# Fitting a minibinder to a charged face of VapC

A protein surface rich in arginine and lysine poses a chemical problem: the side-chain tips invite acidic partners, while their hydrocarbon stems and the nonpolar residues between them invite close packing. Here the surface belongs to the tRNA(fMet)-specific endonuclease VapC from Meiothermus, and the binder has 74 residues. Every structure and binding outcome below comes from computation, not experiment.

Target sequence: MRAVFDTQVYIRALQPNAYPVETALLRLWLDKRRFEVYTSQAQIEEIRRVSRRKIAQTRIGKAKFGALVKLLKSRAVTLTIPAKEIDEVVTADPSDDFILAIALKSKAQLLITDDKHIKPLRKIGHTQILTPAEALQKFGNTRV

Starting binder: NEEEEEEKKLTLFKFIIGGDIFSEDEEDDEEFEDFDDDDDDEAFKRYLLRLIERNRSKLSDSDFELLKRGIKLL

Structure prediction before any mutation:
């Protein structure tokens, strides 16, 4: 299953006690191999910007951010998306354009996000948009 | 082999993400250098080794050795 995670999903998963849903999704990716995850250089750079801003109240150390970036580079498919292709994705919030561009270029089946501007779309092209909770419920623990 | 090393790196990254000793930055982290260069892992290795040494008393012997081995593979 080809999937794109919103940046906030990755950041929340660095706090497993506070965000068990996002943590479980990363385990479906890394342990259960349920997802082929796609990212881009723009998304990796956004993660690095979050690290530099010192979100002290989130209890996230720089080692966790470094580990996340290395995980993405080793276990996700990193796309190079030309600025022209990002500009072709027009949304009400330009900061969302690169996530949608990843989903469109990878032909992802899933985009997993809680973003208030993206959720109402429900679908773009062939990509179904789910919240982290919806994705966990649909693809989570196989009891059988 | 290469597959075995990649699985040990994965185990390391999962341990870091879930570990309490990695939840807070060191005192000098305001001067944090960006670890964004794929070809320069040495700064990240040194930072990780410093963290596990400073927090040695919070780690079991087996966890410390697992972390140390994984960090050396970076």
């Amino acid at each position: 299953m080809r999937a794109v995670f919103d940046t906030q999903v990755y950041i929340r998963a660095l706090q497993p006690n506070a965000y068990p849903v996002e943590t479980a999704l990363l385990r479906l990716w890394l342990d259960k191999r349920r997802f082929e995850v796609y990212t881009s250089q723009a998304q990796i750079e956004e993660i690095r910007r979050v690290s530099r801003r010192k979100i002290a109240q989130t209890r996230i150390g720089k080692a966790k951010f470094g580990a996340l970036v290395k995980l993405l580079k080793s276990r996700a498919v990193t796309l190079t998306i030309p600025a022209k292709e990002i500009d072709e994705v027009v949304t009400a919030d330009p900061s969302d354009d690169f996530i949608l561009a990843i989903a469109l270029k990878s032909k992802a089946q899933l985009l997993i996000t809680d973003d208030k501007h993206i959720k109402p779309l429900r679908k773009i092209g062939h990509t179904q948009i789910l919240t982290p909770a919806e994705a966990l419920q649909k693809f989570g623990n196989t009891r059988v | 082999n290469e597959e075995e090393e990649e699985e040990k790196k994965l185990t390391l990254f999962k341990f870091i993400i879930g570990g309490d000793i990695f939840s807070e930055d060191e005192e000098d982290d305001e001067e944090f250098e960006d670890f964004d260069d794929d070809d320069d892992d040495e700064a990240f290795k040194r930072y990780l080794l410093r963290l596990i040494e400073r927090n040695r008393s919070k780690l079991s012997d087996s966890d410390f050795e697992l972390l140390k081995r994984g960090i050396k593979l970076l």

Each step modifies the best design so far and is compared with it. Substituted residues are always the binder's, and the partners they touch are the target's.

## 1. F32Y, D38E, D41W

Binder Phe32 rests against target Lys62, while Asp38 and Asp41 form salt bridges with Lys73 and Lys70. With all three replaced, predicted affinity decreases sharply. No reliable pose emerges, so the contacts cannot identify the responsible substitution.

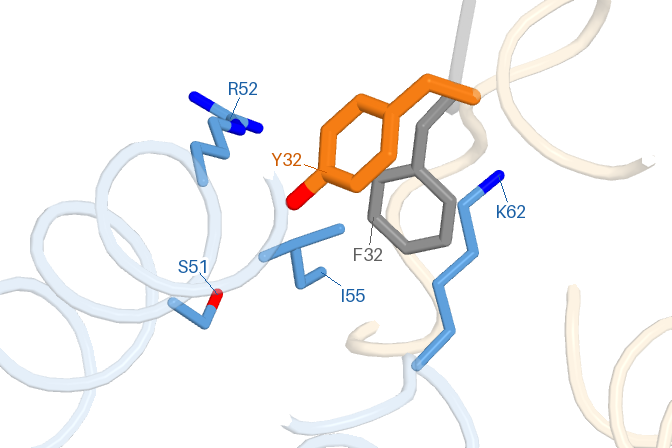
F32Y near target Ser51, Arg52, Ile55 and Lys62, with the old side chain gray, the new orange and target residues blue. Each close-up shows one of several predicted models, with close polar atoms joined by dashes; the text follows the consensus of the predictions, so the two can differ.

## 2. K14R, E24L

Lys14 in the binder's first helix pairs with target Asp31, and loop residue Glu24 with Arg59. The variant underperforms badly in silico. Arg14 keeps its bridge, but Leu24 finds no partner, and neighboring binder residues lose contacts with target Gly61 and Lys62. Removing the charge may loosen the loop, though arginine could also contribute.

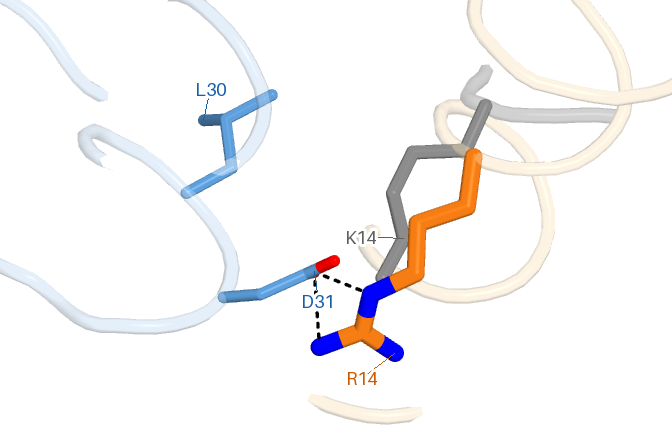
K14R beside target Leu30 and Asp31.

## 3. E6D, F22L, F44Q

Glu6 grazes target Arg75, Phe22 lies against Ala63 and Lys64, and Phe44 covers Gly66 and Lys70. Predicted affinity decreases steeply, and the model cannot place the binder with confidence. Losing two packed rings at once is a plausible cause.

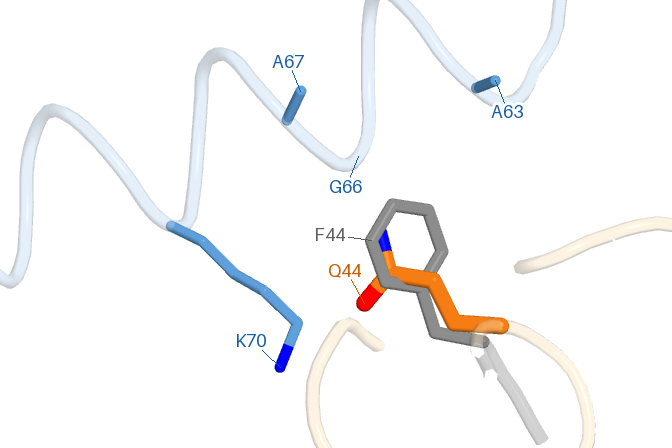
F44Q near target Ala63, Gly66, Ala67 and Lys70.

## 4. D36I

Asp36, in the second helix, touches target Arg48 but sits near the like charge of Glu45. This substitution outperforms the starting design in silico and is carried forward. Ile36 keeps the backbone hydrogen bond to Arg48 and adds packing against Phe65 and Val69, probably exchanging repulsion for nonpolar burial. Binder Asp37 and Asp39 also gain salt bridges.

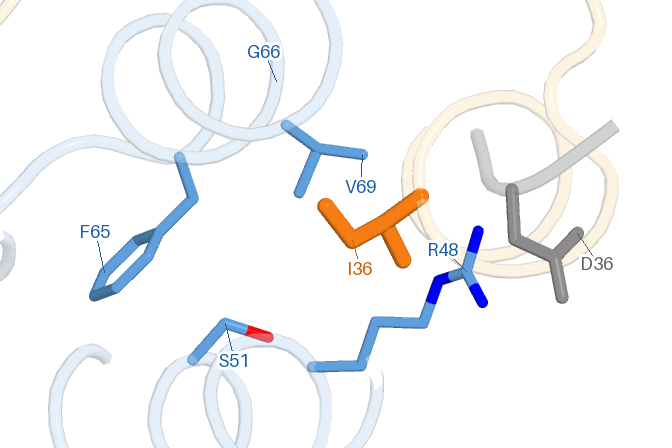
D36I among target Arg48, Phe65 and Val69, with the old binder overlaid on the new pose.

## 5. F35Q

Next door, Phe35 leans on target Lys62 and Gly66. Predicted affinity decreases. Gln35 makes no lasting contact, and binder Phe32 loses its packing too, suggesting that the ring helps seat this helix.

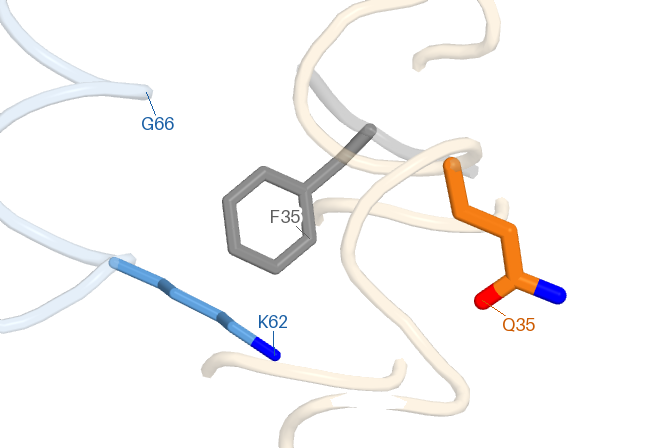
F35Q beside target Lys62 and Gly66.

## 6. K14R, D37R

Lys14 bridges to target Asp31, and Asp37 to Arg52. Together these substitutions underperform by a wide margin in silico. Arg14 retains its bridge, whereas Arg37 puts a positive charge beside Arg52. Repulsion is a likely cause, but K14R now features in two large losses and cannot be cleared.

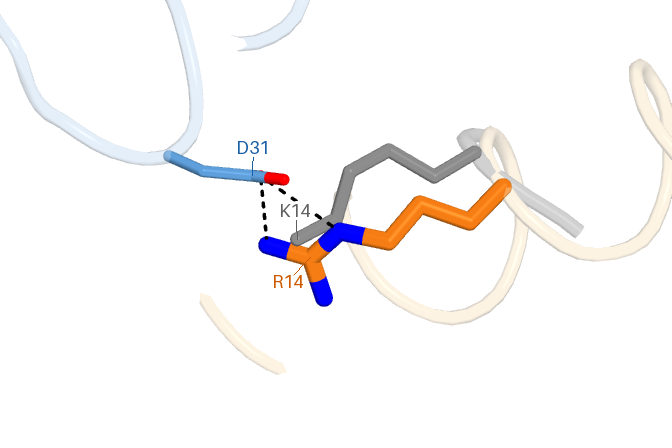
K14R beside target Asp31.

## 7. F13Y, D37N

Phe13 sits against target Ala67, Lys70 and Leu71, while Asp37 pairs with Arg52. Predicted affinity increases, and both substitutions join the best design so far. Tyr13 keeps the same partners, Asn37 hydrogen-bonds to Arg52, and binder Lys14 and Ile17 gain packing. A salt bridge at 37 appears dispensable, though neither change can take sole credit.

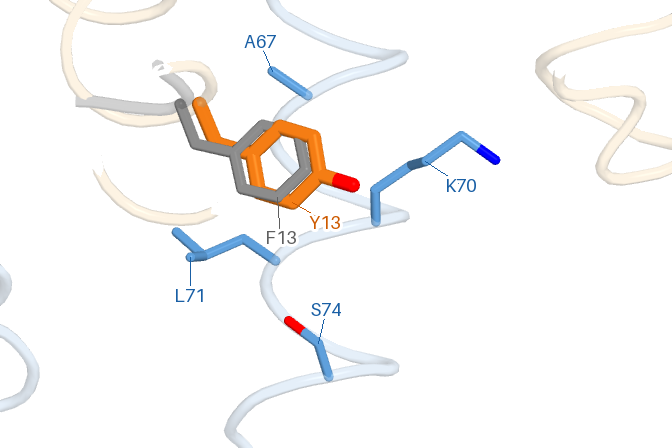
F13Y among target Ala67, Lys70, Leu71 and Ser74.

## 8. S23D, N37E, S62E

Ser23 and Asn37 hydrogen-bond to target Lys64 and Arg52, and binder Ser62 has no stable partner. Predicted affinity is essentially unchanged, and the variant is set aside. Glu37 bridges to Arg52 but approaches target Glu45, and the other two acids make no lasting contact. The pose shifts, trading binder Glu7's bridges for one from Glu6, so gains and losses may cancel.

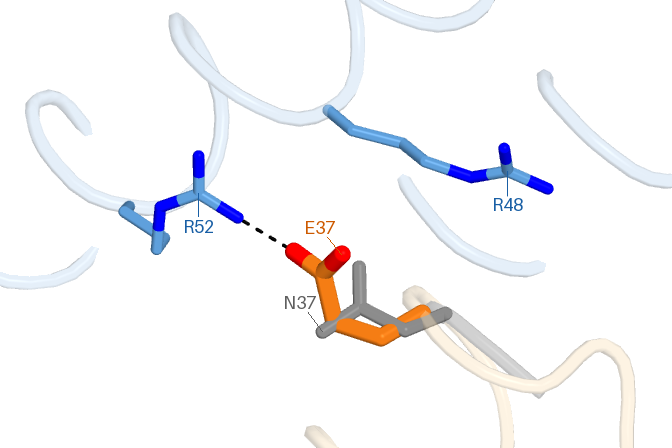
N37E near target Arg48 and Arg52.

## 9. F22K

In the binder's loop, Phe22 lies against target Ala63 and Lys64. Lysine here produces a large decrease in predicted affinity. It finds no partner, and binder Ser23 and Asp25 lose hydrogen bonds. The ring probably anchors the loop, and a positive charge is an awkward replacement beside Lys64.

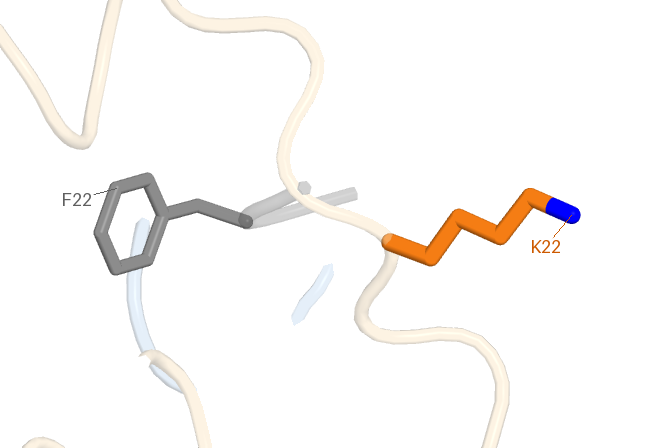
F22K, with the old binder overlaid on the new pose and no target residue close enough to draw.

## 10. G18M, F32D, N37D

Gly18 skims target Pro16, Phe32 contacts Ile55 and Lys62, and Asn37 bonds to Arg52. The combination underperforms in silico. Asp37 regains its salt bridge, but Met18 and Asp32 have no stable partners. The missing ring at 32 may outweigh the restored ion pair.

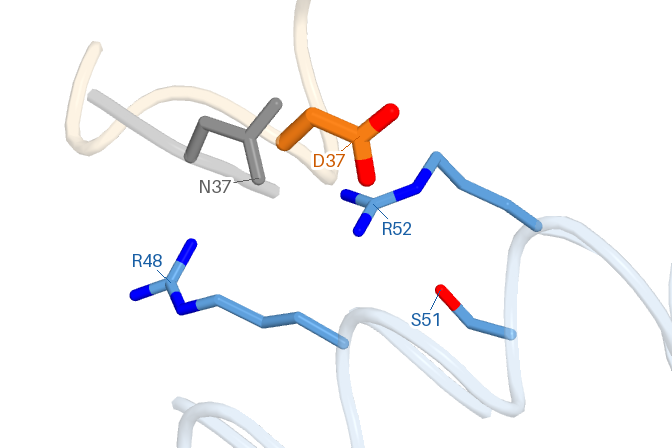
N37D near target Arg48, Ser51 and Arg52.

## 11. E26W, E33W, F64Y

Loop residue Glu26 bonds through its backbone to target Lys62, Glu33 in the second helix bridges to Arg52, and binder Phe64 has no stable partner. The variant outperforms the best design so far in silico, and all three substitutions stay. Trp26 covers target Ile55 and Ala56, while Trp33 lies along Ser51, Arg52 and Ile55. Since Tyr64 remains unengaged, burial of this patch by the two broad rings is the likeliest explanation, although neither is tested alone.

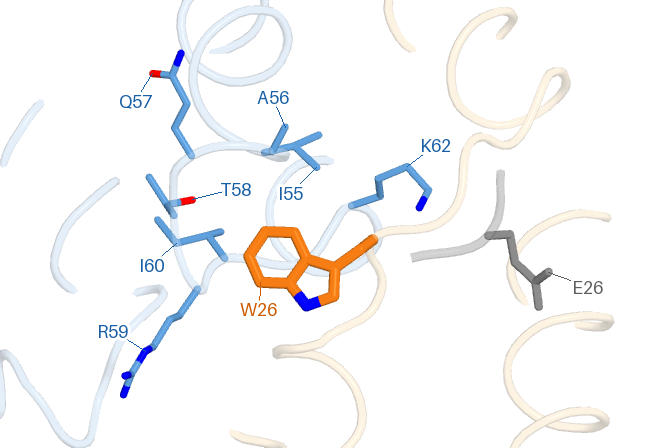
E26W near target Ile55, Ala56 and Lys62, with the old binder overlaid on the new pose.

## 12. F32D, Y47F

Phe32 contacts target Ile55 and Lys62. Tyr47, in the third helix, rests on Lys62 and Ala63 and hydrogen-bonds to the latter's backbone. Predicted affinity decreases with this pair. Asp32 again makes no lasting contact, and Phe47 keeps the packing but lacks the hydroxyl for that bond. Either loss could matter.

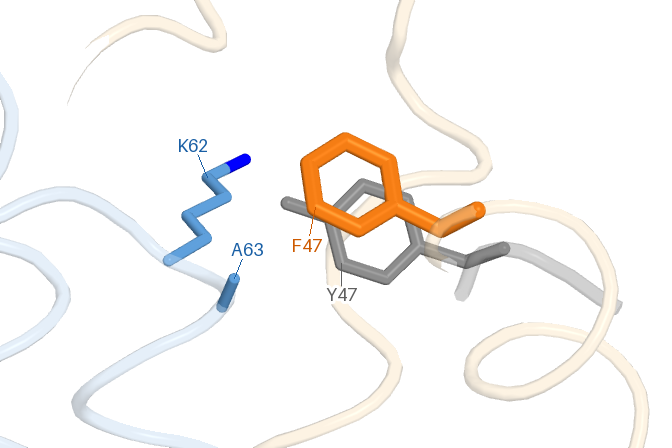
Y47F beside target Lys62 and Ala63.

## 13. I16F

Ile16, on the first helix, fits against target Ala63, Lys64 and Ala67. Phenylalanine underperforms it in silico. The pose shifts, with Phe16 reaching target Ala13, Leu14, Leu26, Leu68 and Leu71 while binder Leu10 and Tyr13 lose packing. The larger side chain seems to win its hydrophobic contacts by displacing the helix.

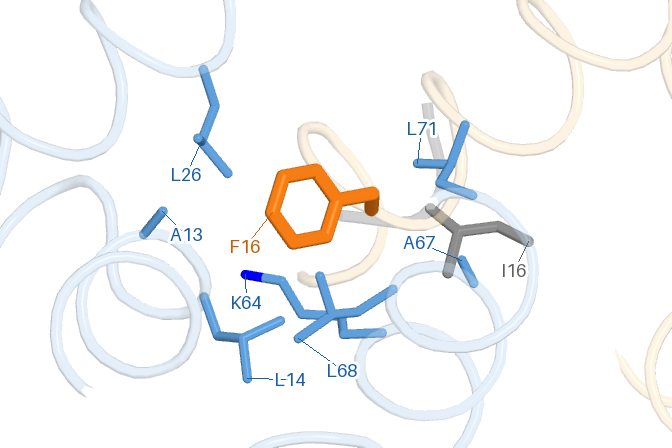
I16F among target Ala13, Leu14, Leu26, Leu68 and Leu71.

## 14. G18F, N37D, F44M

Gly18 brushes target Pro16 and Lys64, Asn37 bonds to Arg52, and Phe44 covers Gly66 and Lys70. The result is a decrease in predicted affinity. Phe18 reaches target Thr23, Leu26 and Arg27, Asp37 forms a salt bridge, and Met44 keeps both partners. Binder Leu10, Ser23 and Asp25 lose contacts, but no single cause stands out.

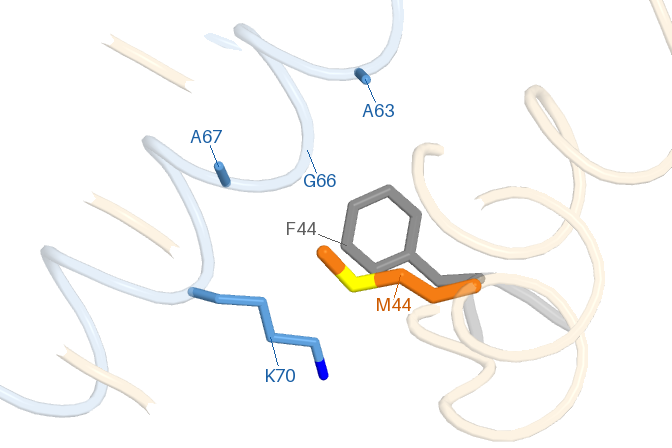
F44M near target Ala63, Gly66, Ala67 and Lys70.

## 15. Y13F, I17L, F32Y

Tyr13 contacts target Ala67, Lys70 and Leu71, Ile17 contacts Leu14, Ala67 and Lys64, and Phe32 contacts Ile55 and Lys62. In silico, these conservative substitutions underperform. Phe13 keeps its partners, but Leu17 retains only the backbone bond to Lys64. Tyr32 gains a hydrogen bond to Lys62 and leaves Ile55, as does binder Trp26. Precise shape appears to matter as well as hydrophobicity.

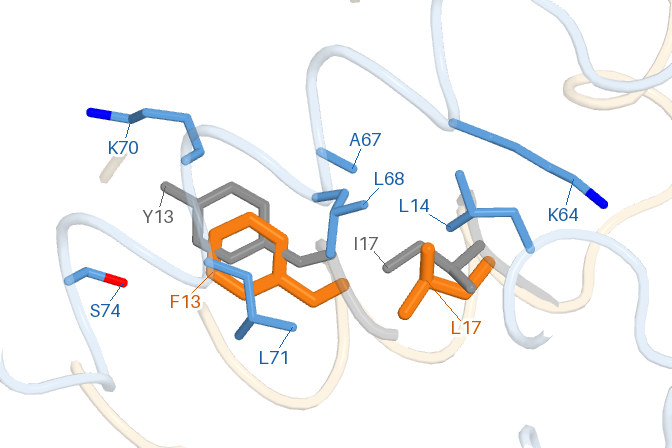
I17L and Y13F near target Leu14, Lys64, Ala67, Lys70 and Leu71.

## 16. F44M

Phe44, lying over target Gly66 and Lys70, is now replaced alone. Predicted affinity decreases. Met44 touches only Gly66, and binder Trp26 loses its packing. Because methionine does reach Lys70 in step 14, the better inference is that a flat, rigid ring fits this surface more snugly than a flexible chain.

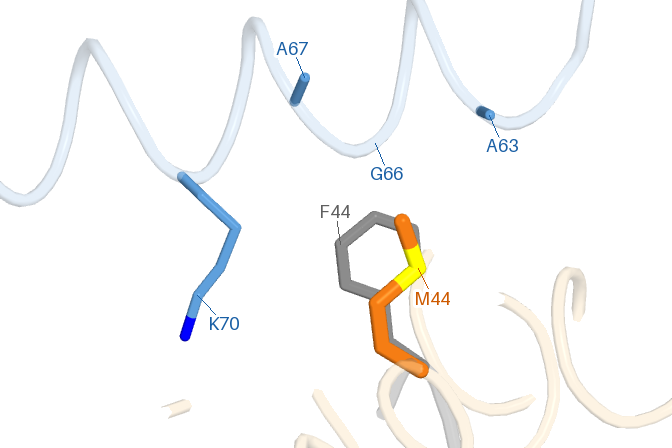
F44M near target Gly66 and Lys70.

## 17. W26G, F44M

Trp26 covers target Ile55 and Ala56, and Phe44 covers Gly66 and Lys70. This variant underperforms in silico. Met44 holds both partners, but Gly26 has none, and binder Phe32 and Trp33 slip off Ile55. Trp26 may organize that cluster, although F44M alone already carries a penalty.

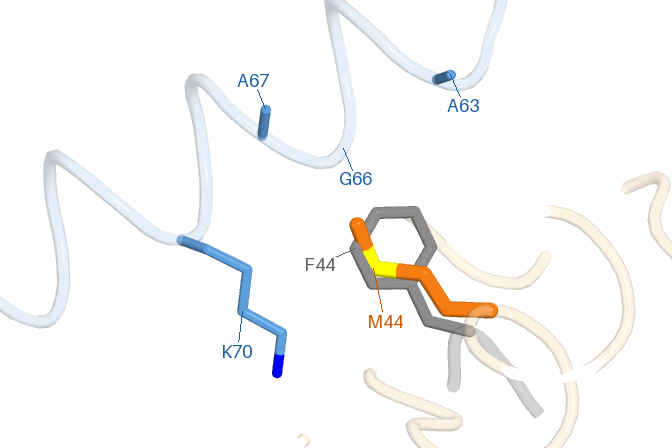
F44M beside target Ala63, Gly66, Ala67 and Lys70.

## 18. G18F, I21P

Gly18 lightly touches target Pro16 and Lys64, and loop residue Ile21 has no stable partner. Predicted affinity holds roughly level, and the substitutions are not kept. Pro21 stays unengaged, while Phe18 makes a backbone hydrogen bond to Lys64, perhaps offsetting the contacts that binder Phe22 and Ser23 lose there.

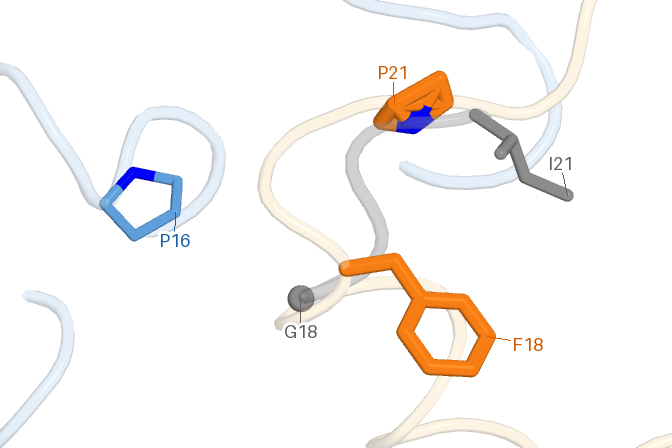
G18F and I21P near target Pro16.

## 19. F22N, N37Q

Phe22 rests on target Lys64, and Asn37 bonds to Arg52. With both replaced, predicted affinity decreases. Asn22 makes no lasting contact, Gln37 only grazes Arg52, and binder Ser23 and Asp25 lose polar contacts. As in step 9, removing the ring probably unsettles the loop.

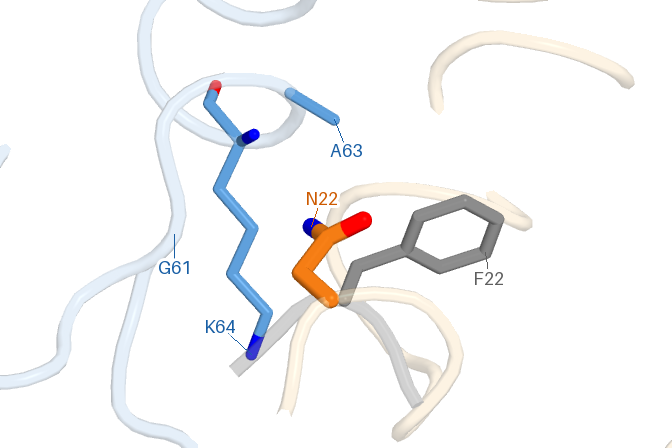
F22N near target Gly61, Ala63 and Lys64.

## The final design and what VapC favors

The overall best comes from step 11. It carries F13Y, E26W, E33W, D36I, D37N and F64Y, has a confidently modelled interface, and far outperforms the start in silico.

Final binder: NEEEEEEKKLTLYKFIIGGDIFSEDWEDDEEFWDFINDDDDEAFKRYLLRLIERNRSKLSDSDYELLKRGIKLL

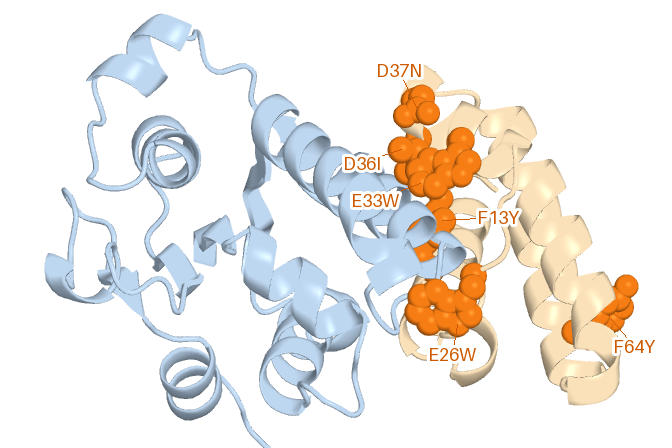
The final complex, with the target pale blue, the binder pale orange and side chains that differ from the start as orange spheres.

The predictions favor nonpolar packing along the target helix from Lys62 to Leu71. Single substitutions support aromatic rings at binder positions 22, 35 and 44, and isoleucine at 16 and, near target Arg48, at 36. Combined substitutions suggest keeping Tyr13, Ile17 and Tyr47, and surrounding target Ile55 with Trp26, Phe32 and Trp33.

Polar contacts complete the modelled interface. Binder Glu7, Asp25, Asp39 and Asp41 meet target arginines and lysines, binder Lys14 pairs with target Asp31, and a neutral asparagine at 37 suffices for target Arg52.

The predictions argue against polar replacements for the packed rings, a bulky ring at 16, an acid at 36 beside target Glu45 and, less certainly, arginine at 14 or 37. Basic as this face is, they favor fitting its nonpolar surfaces over simply adding negative charge.